Client: The target is a DNA-directed RNA polymerase RBP11-like dimerisation domain-containing protein: MTMNNDELREEFPRLKRVNEYQVSIGNEDHTLMNILRYSINKKCEDVEYCGYTIPHPSEQISLFNVQFRESYKQNSENVYAALIEGLEGVEMIGKRLLEEIENFNK

The starting nanobody, numbered sequentially, is: QVQLVESGGGLVQAGGSLRLSCAASRRLDDFKDMAWFRQAPGKEREFVAKIRLRYEYPTYGDSVKGRFTISRDKGKNTVYLQMDSLKPEDTAVYYCAASRNNRFSWRPDYFDYWGQGTQVTVSS

This is the structural model for those sequences.
Amino acid sequence: MTMNNDELREEFPRLKRVNEYQVSIGNEDHTLMNILRYSINKKCEDVEYCGYTIPHPSEQISLFNVQFRESYKQNSENVYAALIEGLEGVEMIGKRLLEEIENFNK
Amino acid sequence: QVQLVESGGGLVQAGGSLRLSCAASRRLDDFKDMAWFRQAPGKEREFVAKIRLRYEYPTYGDSVKGRFTISRDKGKNTVYLQMDSLKPEDTAVYYCAASRNNRFSWRPDYFDYWGQGTQVTVSS
Repeated sequence: MTMNNDELREEFPRLKRVNEYQVSIGNEDHTLMNILRYSINKKCEDVEYCGYTIPHPSEQISLFNVQFRESYKQNSENVYAALIEGLEGVEMIGKRLLEEIENFNK
Repeated sequence: QVQLVESGGGLVQAGGSLRLSCAASRRLDDFKDMAWFRQAPGKEREFVAKIRLRYEYPTYGDSVKGRFTISRDKGKNTVYLQMDSLKPEDTAVYYCAASRNNRFSWRPDYFDYWGQGTQVTVSS
């Protein structure tokens, strides 16, 4: 297998810790980031601010922020906990719509 | 009806270890989260550890991080709290809690089911 410089810049794990507020997510853009932001804001009571940026759109890397209301909860492990909650919320949106489509055909 | 039963509490010297167990009357996969809280006399209930059961992902209170480990049993409807390097300030009644709540929080009022507690006493 031969890799060029662009392929070498792709991180083997797509999800990386940046700091206590922020992770980077490779090969994702506004599509996932917007619904993930929406889901976290709906589900995570302890989150004060949730947002993202795409600093270099051509490089397909998104920086995702989660800030908690209480500073003592502000760490990467809790950011990951919020991400898990948000991602499961995204999954549930799809499952609910599939169920409604199936019921509609009755 | 959901029942949670804690066990494994007791008296231990500082620096020692204990493992608490929480047995649920239902399958663990029926819950979203299970957690341990503790309450010392005259204090409010304090978050200790929580596990997101589907992904077995734990989070910890700052005072216990690096010393305590929450886990789920592979086959039984049981969650564990391994407590190492115990300190006198860990002395409390430890409560198991479980939630199906769609909201995400570390606060006690987001947990739907509670055990009766087990006493842990750490002597100096």

Consultant: All structures and outcomes here are computed predictions, not measurements.

Client: What does Tyr55Ile/Arg103Lys do? In the binder, CDR2's Tyr55 rests on target Ile84, and CDR3's Arg103 forms a salt bridge with target Glu45.

Consultant: It is predicted to be neutral, so the starting design remains the running best. Both contacts survive, and Lys103 also touches target Lys43. Retaining a hydrophobic surface and a positive charge probably explains the tolerance.

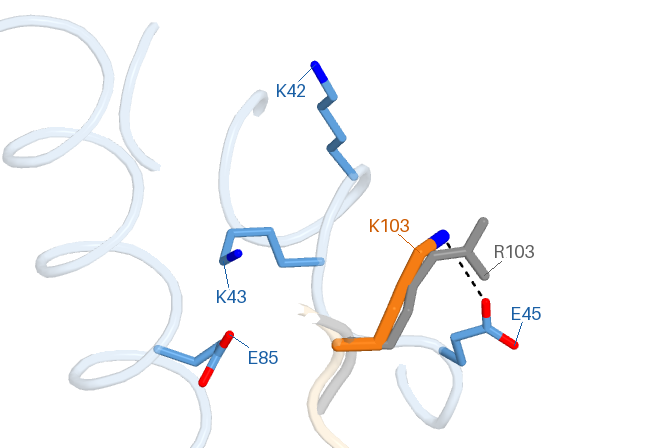
Arg103Lys near target Lys43 and Glu45, with the old side chain gray, the new one orange and target residues blue. Here and below, any dashes link polar atoms that lie close in one sampled model; only those that persist from model to model count as bonds in the text.

Client: And Arg54Leu/Trp106Asn? Arg54 pairs with target Glu88 and Glu91, while Trp106 lies against target Asp46, Phe68, Lys73 and Asn78.

Consultant: Predicted affinity decreases sharply, and no reliable pose emerges. Leucine cannot form salt bridges and asparagine lacks tryptophan's broad ring, so either could be responsible.

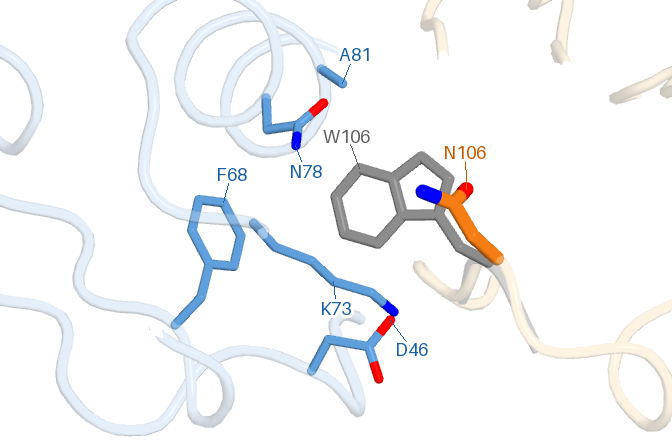
Trp106Asn overlaid on the earlier pose, among target Asp46, Phe68, Lys73 and Asn78.

Client: Suppose the candidate is Arg54Leu/Tyr110Trp. Tyr110, in CDR3, leans on target Glu45 and hydrogen-bonds to it.

Consultant: This is predicted to impair binding severely, leaving the placement uncertain. Losing Arg54's charge is again a suspect, but the bulkier tryptophan may also fit poorly.

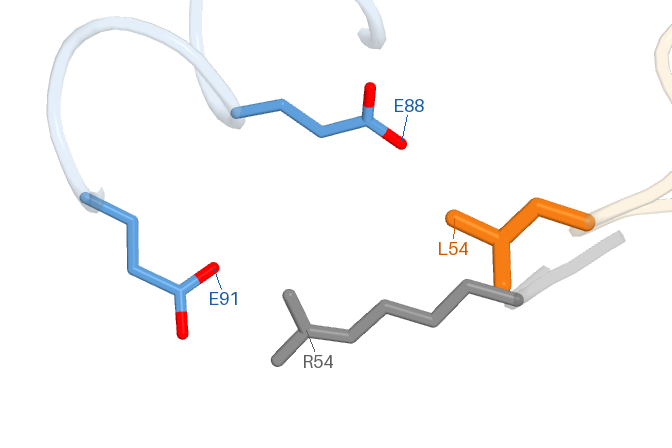
Arg54Leu beside target Glu88 and Glu91.

Client: What about Thr59His/Arg107Thr? Thr59 grazes target Glu77, Asn78 and Ala81, and Arg107 makes a salt bridge to target Asp46.

Consultant: The pair is predicted to be strongly deleterious. There is no trustworthy structure to inspect, but histidine might crowd the target helix, and threonine gives up the charge pairing.

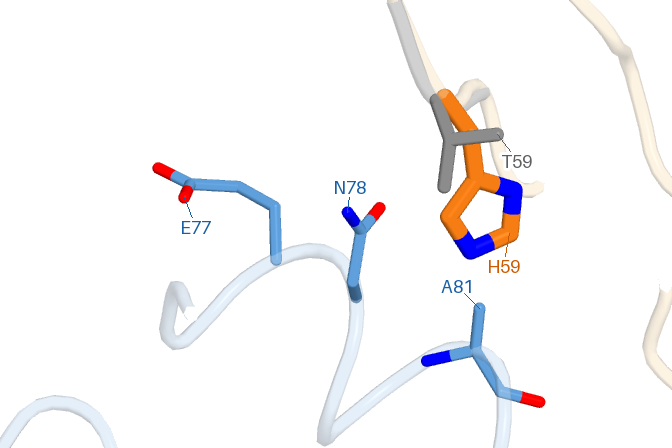
Thr59His overlaid on the earlier pose, near target Glu77, Asn78 and Ala81.

Client: How does Phe104Asp/Tyr110Ile fare? Both original residues contact target Glu45. Phe104 hydrogen-bonds backbone to backbone with it and target Lys43, and nestles against target Cys44, Ala81 and Glu85.

Consultant: Predicted affinity decreases greatly, with no dependable pose. Aspartate would put a negative charge near target Glu85 in place of a packed ring, and isoleucine lacks tyrosine's hydroxyl.

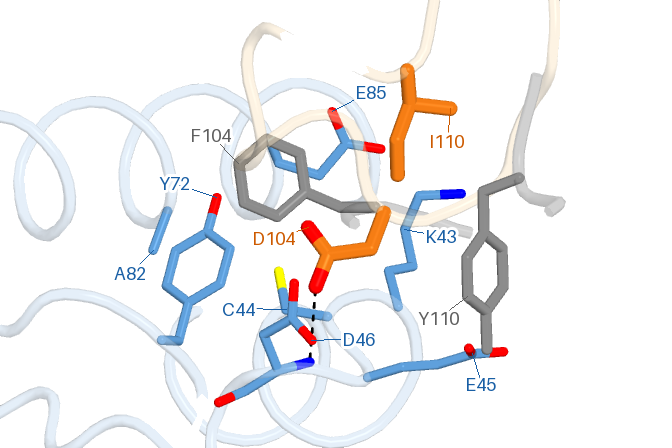
Phe104Asp/Tyr110Ile with target Lys43, Cys44, Glu45 and Glu85.

Client: And Lys32Tyr/Tyr110Arg? Besides altering the contact with target Glu45, this replaces a CDR1 lysine that pairs with target Glu85 but sits near the like-charged target Lys43.

Consultant: It is predicted to impair binding badly, and the nanobody cannot be placed with confidence. Losing the salt bridge or Tyr110's ring may outweigh any relief from repulsion.

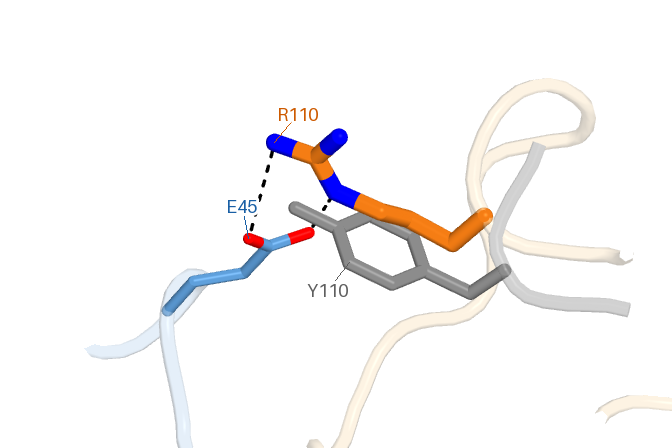
Tyr110Arg beside target Glu45.

Client: What happens with Asn102Asp/Arg103Leu? Asn102's backbone hydrogen-bonds to target Lys43, and Arg103 has its salt bridge to target Glu45.

Consultant: Predicted affinity increases, making this the running best. Asp102 keeps the backbone bond, and Leu103 lies against target Lys43 and Glu45, so that salt bridge appears dispensable. Making the loop less positive near target Lys43 may help, though neither mutation can be credited alone.

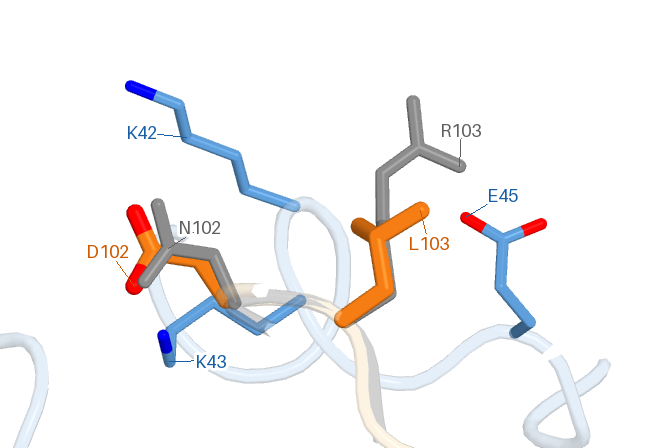
Asn102Asp/Arg103Leu near target Lys42, Lys43 and Glu45.

Client: From there, what of Arg52Met/Arg54Lys? Arg52 forms salt bridges with target Glu85 and Glu88, while Arg54 now pairs only with the latter.

Consultant: This is predicted to be beneficial, and both mutations carry forward. Met52 settles on target Ala81, Ile84 and Glu85, Lys54 keeps the salt bridge, and binder Tyr55 gains a hydrogen bond to target Glu88. Methionine plausibly suits the helix's nonpolar patch while lysine serves its acidic edge.

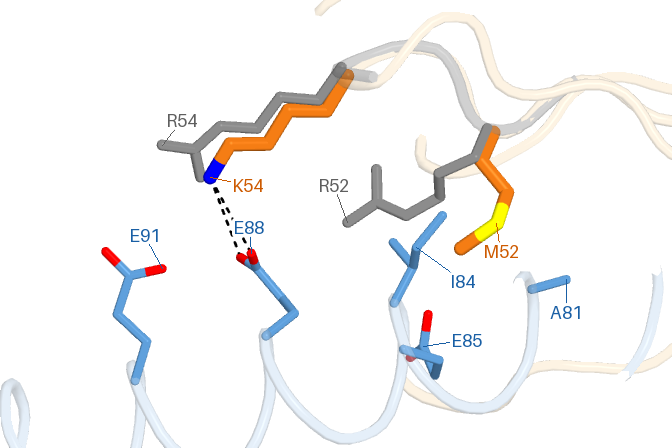
Arg52Met/Arg54Lys along target Ala81, Ile84, Glu85 and Glu88.

Client: How about Ser105Arg/Tyr110Arg? Ser105 hydrogen-bonds to target Asp46, as Tyr110 does to target Glu45.

Consultant: Predicted affinity decreases steeply. Arg110 gains a salt bridge to target Glu45, but the pose shifts, Arg105 only brushes the target, and binder Asp102 and Leu103 lose their contacts. Arginine may be too large here despite its complementary charge.

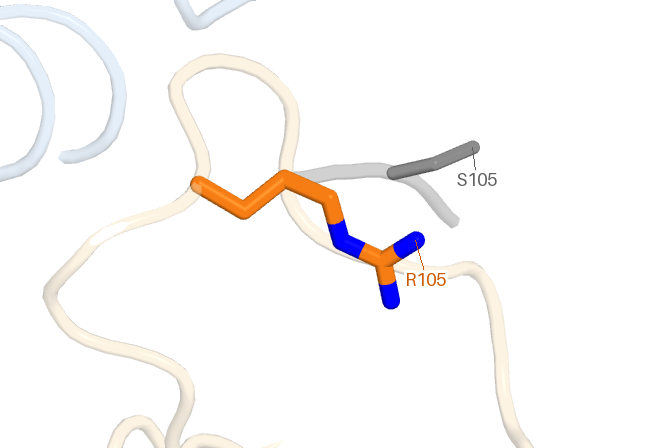
Ser105Arg with the old binder overlaid on the new pose, and no target residue close enough to draw.

Client: And Tyr57Met/Tyr110Trp? Tyr57 hydrogen-bonds to target Glu77's backbone and covers target Tyr80, Ala81 and Ile84; Tyr110 still holds target Glu45.

Consultant: The candidate is predicted to be highly deleterious, with no convincing pose. Both replacements remove a hydroxyl and change shape, suggesting that hydrophobicity alone is insufficient at one or both sites.

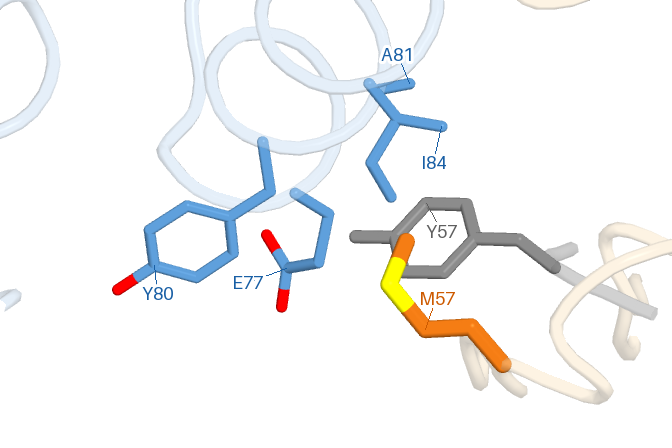
Tyr57Met near target Glu77, Tyr80, Ala81 and Ile84.

Client: What does Lys54Phe/Thr59Val do? Lys54 pairs with target Glu88, and Thr59 skims target Glu77, Asn78 and Ala81.

Consultant: It is predicted to impair binding greatly. Phe54 finds no stable contact, and binder Tyr55 loses its hydrogen bond to target Glu88. Val59 remains marginal, so the lost polar contacts are the likelier cause.

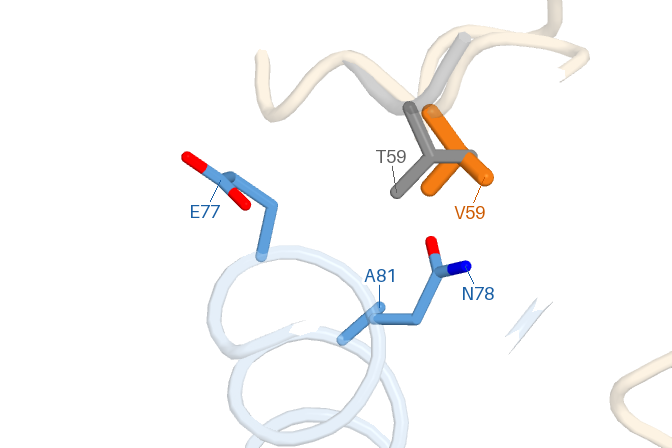
Thr59Val beside target Glu77, Asn78 and Ala81.

Client: What about Tyr55His/Arg100Thr? Tyr55 touches target Ile84 and hydrogen-bonds to target Glu88, whereas Arg100 has no consistent partner.

Consultant: This is predicted to improve binding and becomes the running best. His55 keeps both interactions, and it and binder Lys54 now pack against target Glu88. The smaller ring may fit more snugly, although Thr100, also without a lasting contact, could help indirectly.

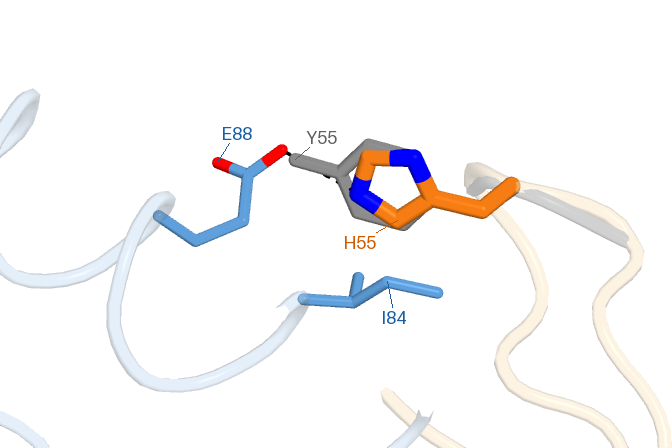
Tyr55His with target Ile84 and Glu88.

Client: And Leu103Tyr/Phe104Tyr? Leu103 rests on target Lys43 and Glu45, and Phe104 on target Cys44, Ala81 and Glu85.

Consultant: There is a large decrease in predicted affinity. Tyr103 loses the contact with target Glu45, while Tyr104 keeps all of phenylalanine's. That hardly explains so large a drop, though burying a new hydroxyl could be costly.

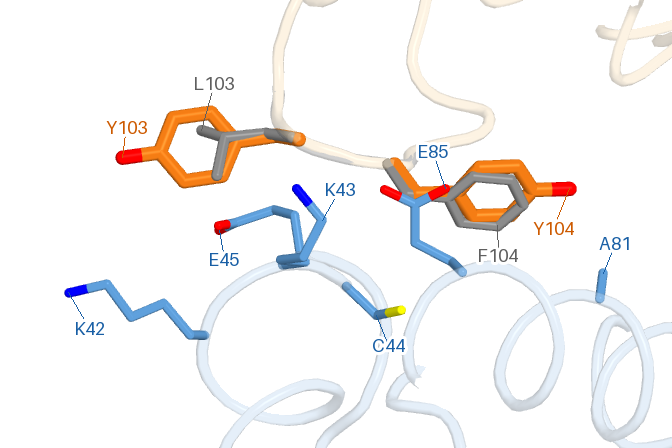
Leu103Tyr/Phe104Tyr among target Lys43, Cys44, Glu45, Ala81 and Glu85.

Client: How does Lys54His/Tyr110Gln compare? These are the binder's partners for target Glu88 and Glu45, respectively.

Consultant: It is predicted to be deleterious. His54 scarcely reaches its glutamate, and Gln110 keeps the packing without the hydrogen bond. Histidine, shorter and mostly uncharged, is probably a poor substitute for lysine, but both losses may matter.

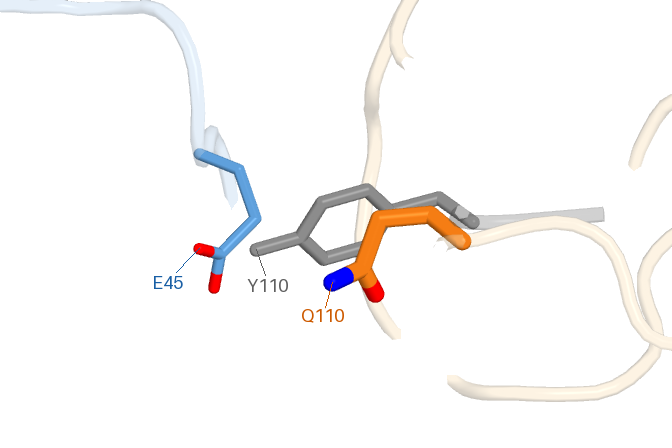
Tyr110Gln beside target Glu45.

Client: What of Tyr57Arg/Phe104Thr? Both rings touch target Ala81, with Tyr57 also on target Tyr80 and Ile84, and Phe104 on target Cys44 and Glu85.

Consultant: Predicted affinity decreases drastically, and the pose is unresolved. Removing both rings presumably strips away much of the packing against the helix.

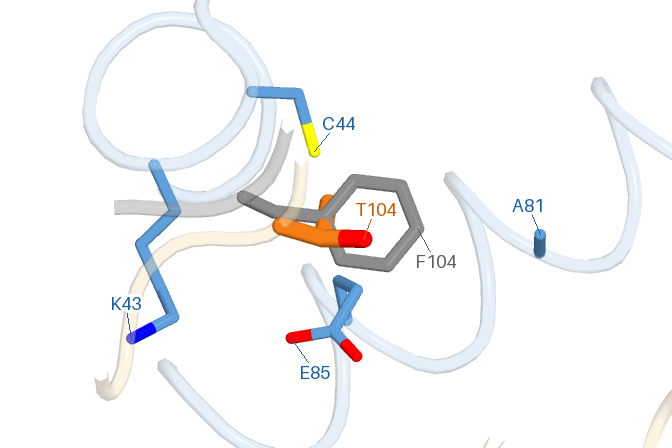
Phe104Thr near target Lys43, Cys44, Ala81 and Glu85.

Client: And Tyr57Gly/Leu103Ile? That changes the same tyrosine, plus the leucine on target Lys43 and Glu45.

Consultant: It is predicted to impair binding severely, with no credible pose. Deleting tyrosine's whole side chain seems more damaging than swapping leucine for its isomer, but the effects are not separated.

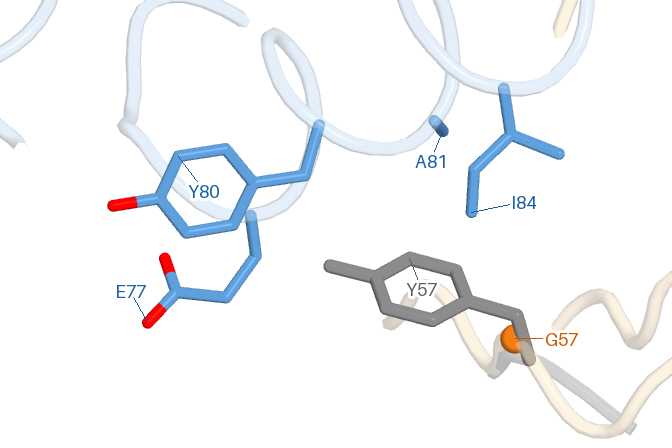
Tyr57Gly overlaid on the earlier pose, with target Glu77, Tyr80, Ala81 and Ile84.

Client: What about Thr59Val/Tyr110Asn? Thr59 lightly touches the helix around target Asn78, and Tyr110 hydrogen-bonds to target Glu45.

Consultant: Predicted affinity decreases. Val59 stays peripheral, and Asn110 makes no persistent contact, probably because it is too short to reach the glutamate.

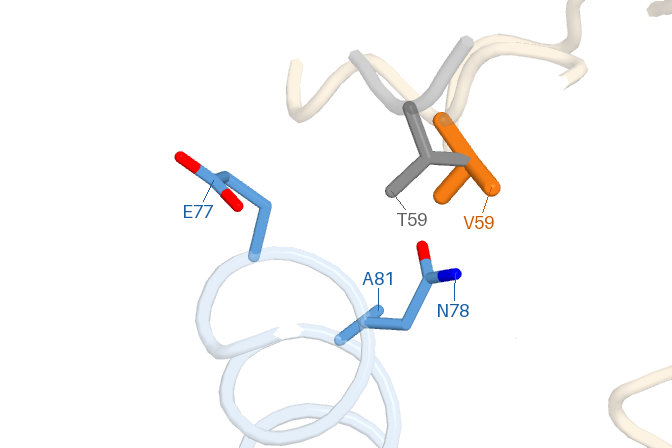
Thr59Val near target Glu77, Asn78 and Ala81.

Client: Which design is best overall?

Consultant: The one carrying Arg52Met/Arg54Lys/Tyr55His/Arg100Thr/Asn102Asp/Arg103Leu. Its interface is confidently modelled, and its predicted affinity is far above the starting design's. Its sequence is: QVQLVESGGGLVQAGGSLRLSCAASRRLDDFKDMAWFRQAPGKEREFVAKIMLKHEYPTYGDSVKGRFTISRDKGKNTVYLQMDSLKPEDTAVYYCAASTNDLFSWRPDYFDYWGQGTQVTVSS

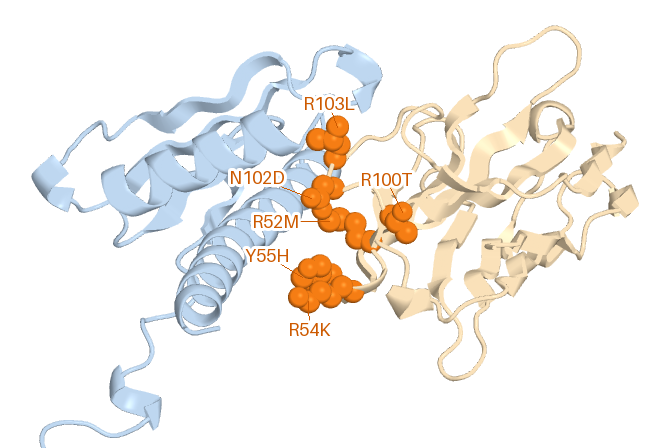
The final complex, with the target pale blue, the binder pale orange and the mutated side chains as orange spheres.

Client: So what does this target want from a binder?

Consultant: Along the target helix from Glu77 to Glu88, the predictions favor nonpolar packing bordered by positive charge. Binder Met52 and Tyr57 cover target Ala81 and Ile84, while binder Lys54 and His55 engage target Glu88. Binder Lys32 and framework Lys65 pair with target Glu85 and Glu77, respectively.

Around target Lys43 to Asp46, they favor a CDR3 with Asp102 and Leu103, a small polar Ser105, and the rings of Phe104, Trp106 and Tyr110.

They disfavor candidates that replace those rings or Tyr57, remove the positive charge at binder position 54, or put arginines at 105 and 110 to chase the acidic loop. Because every mutation comes with a partner, these preferences for individual positions remain inferences.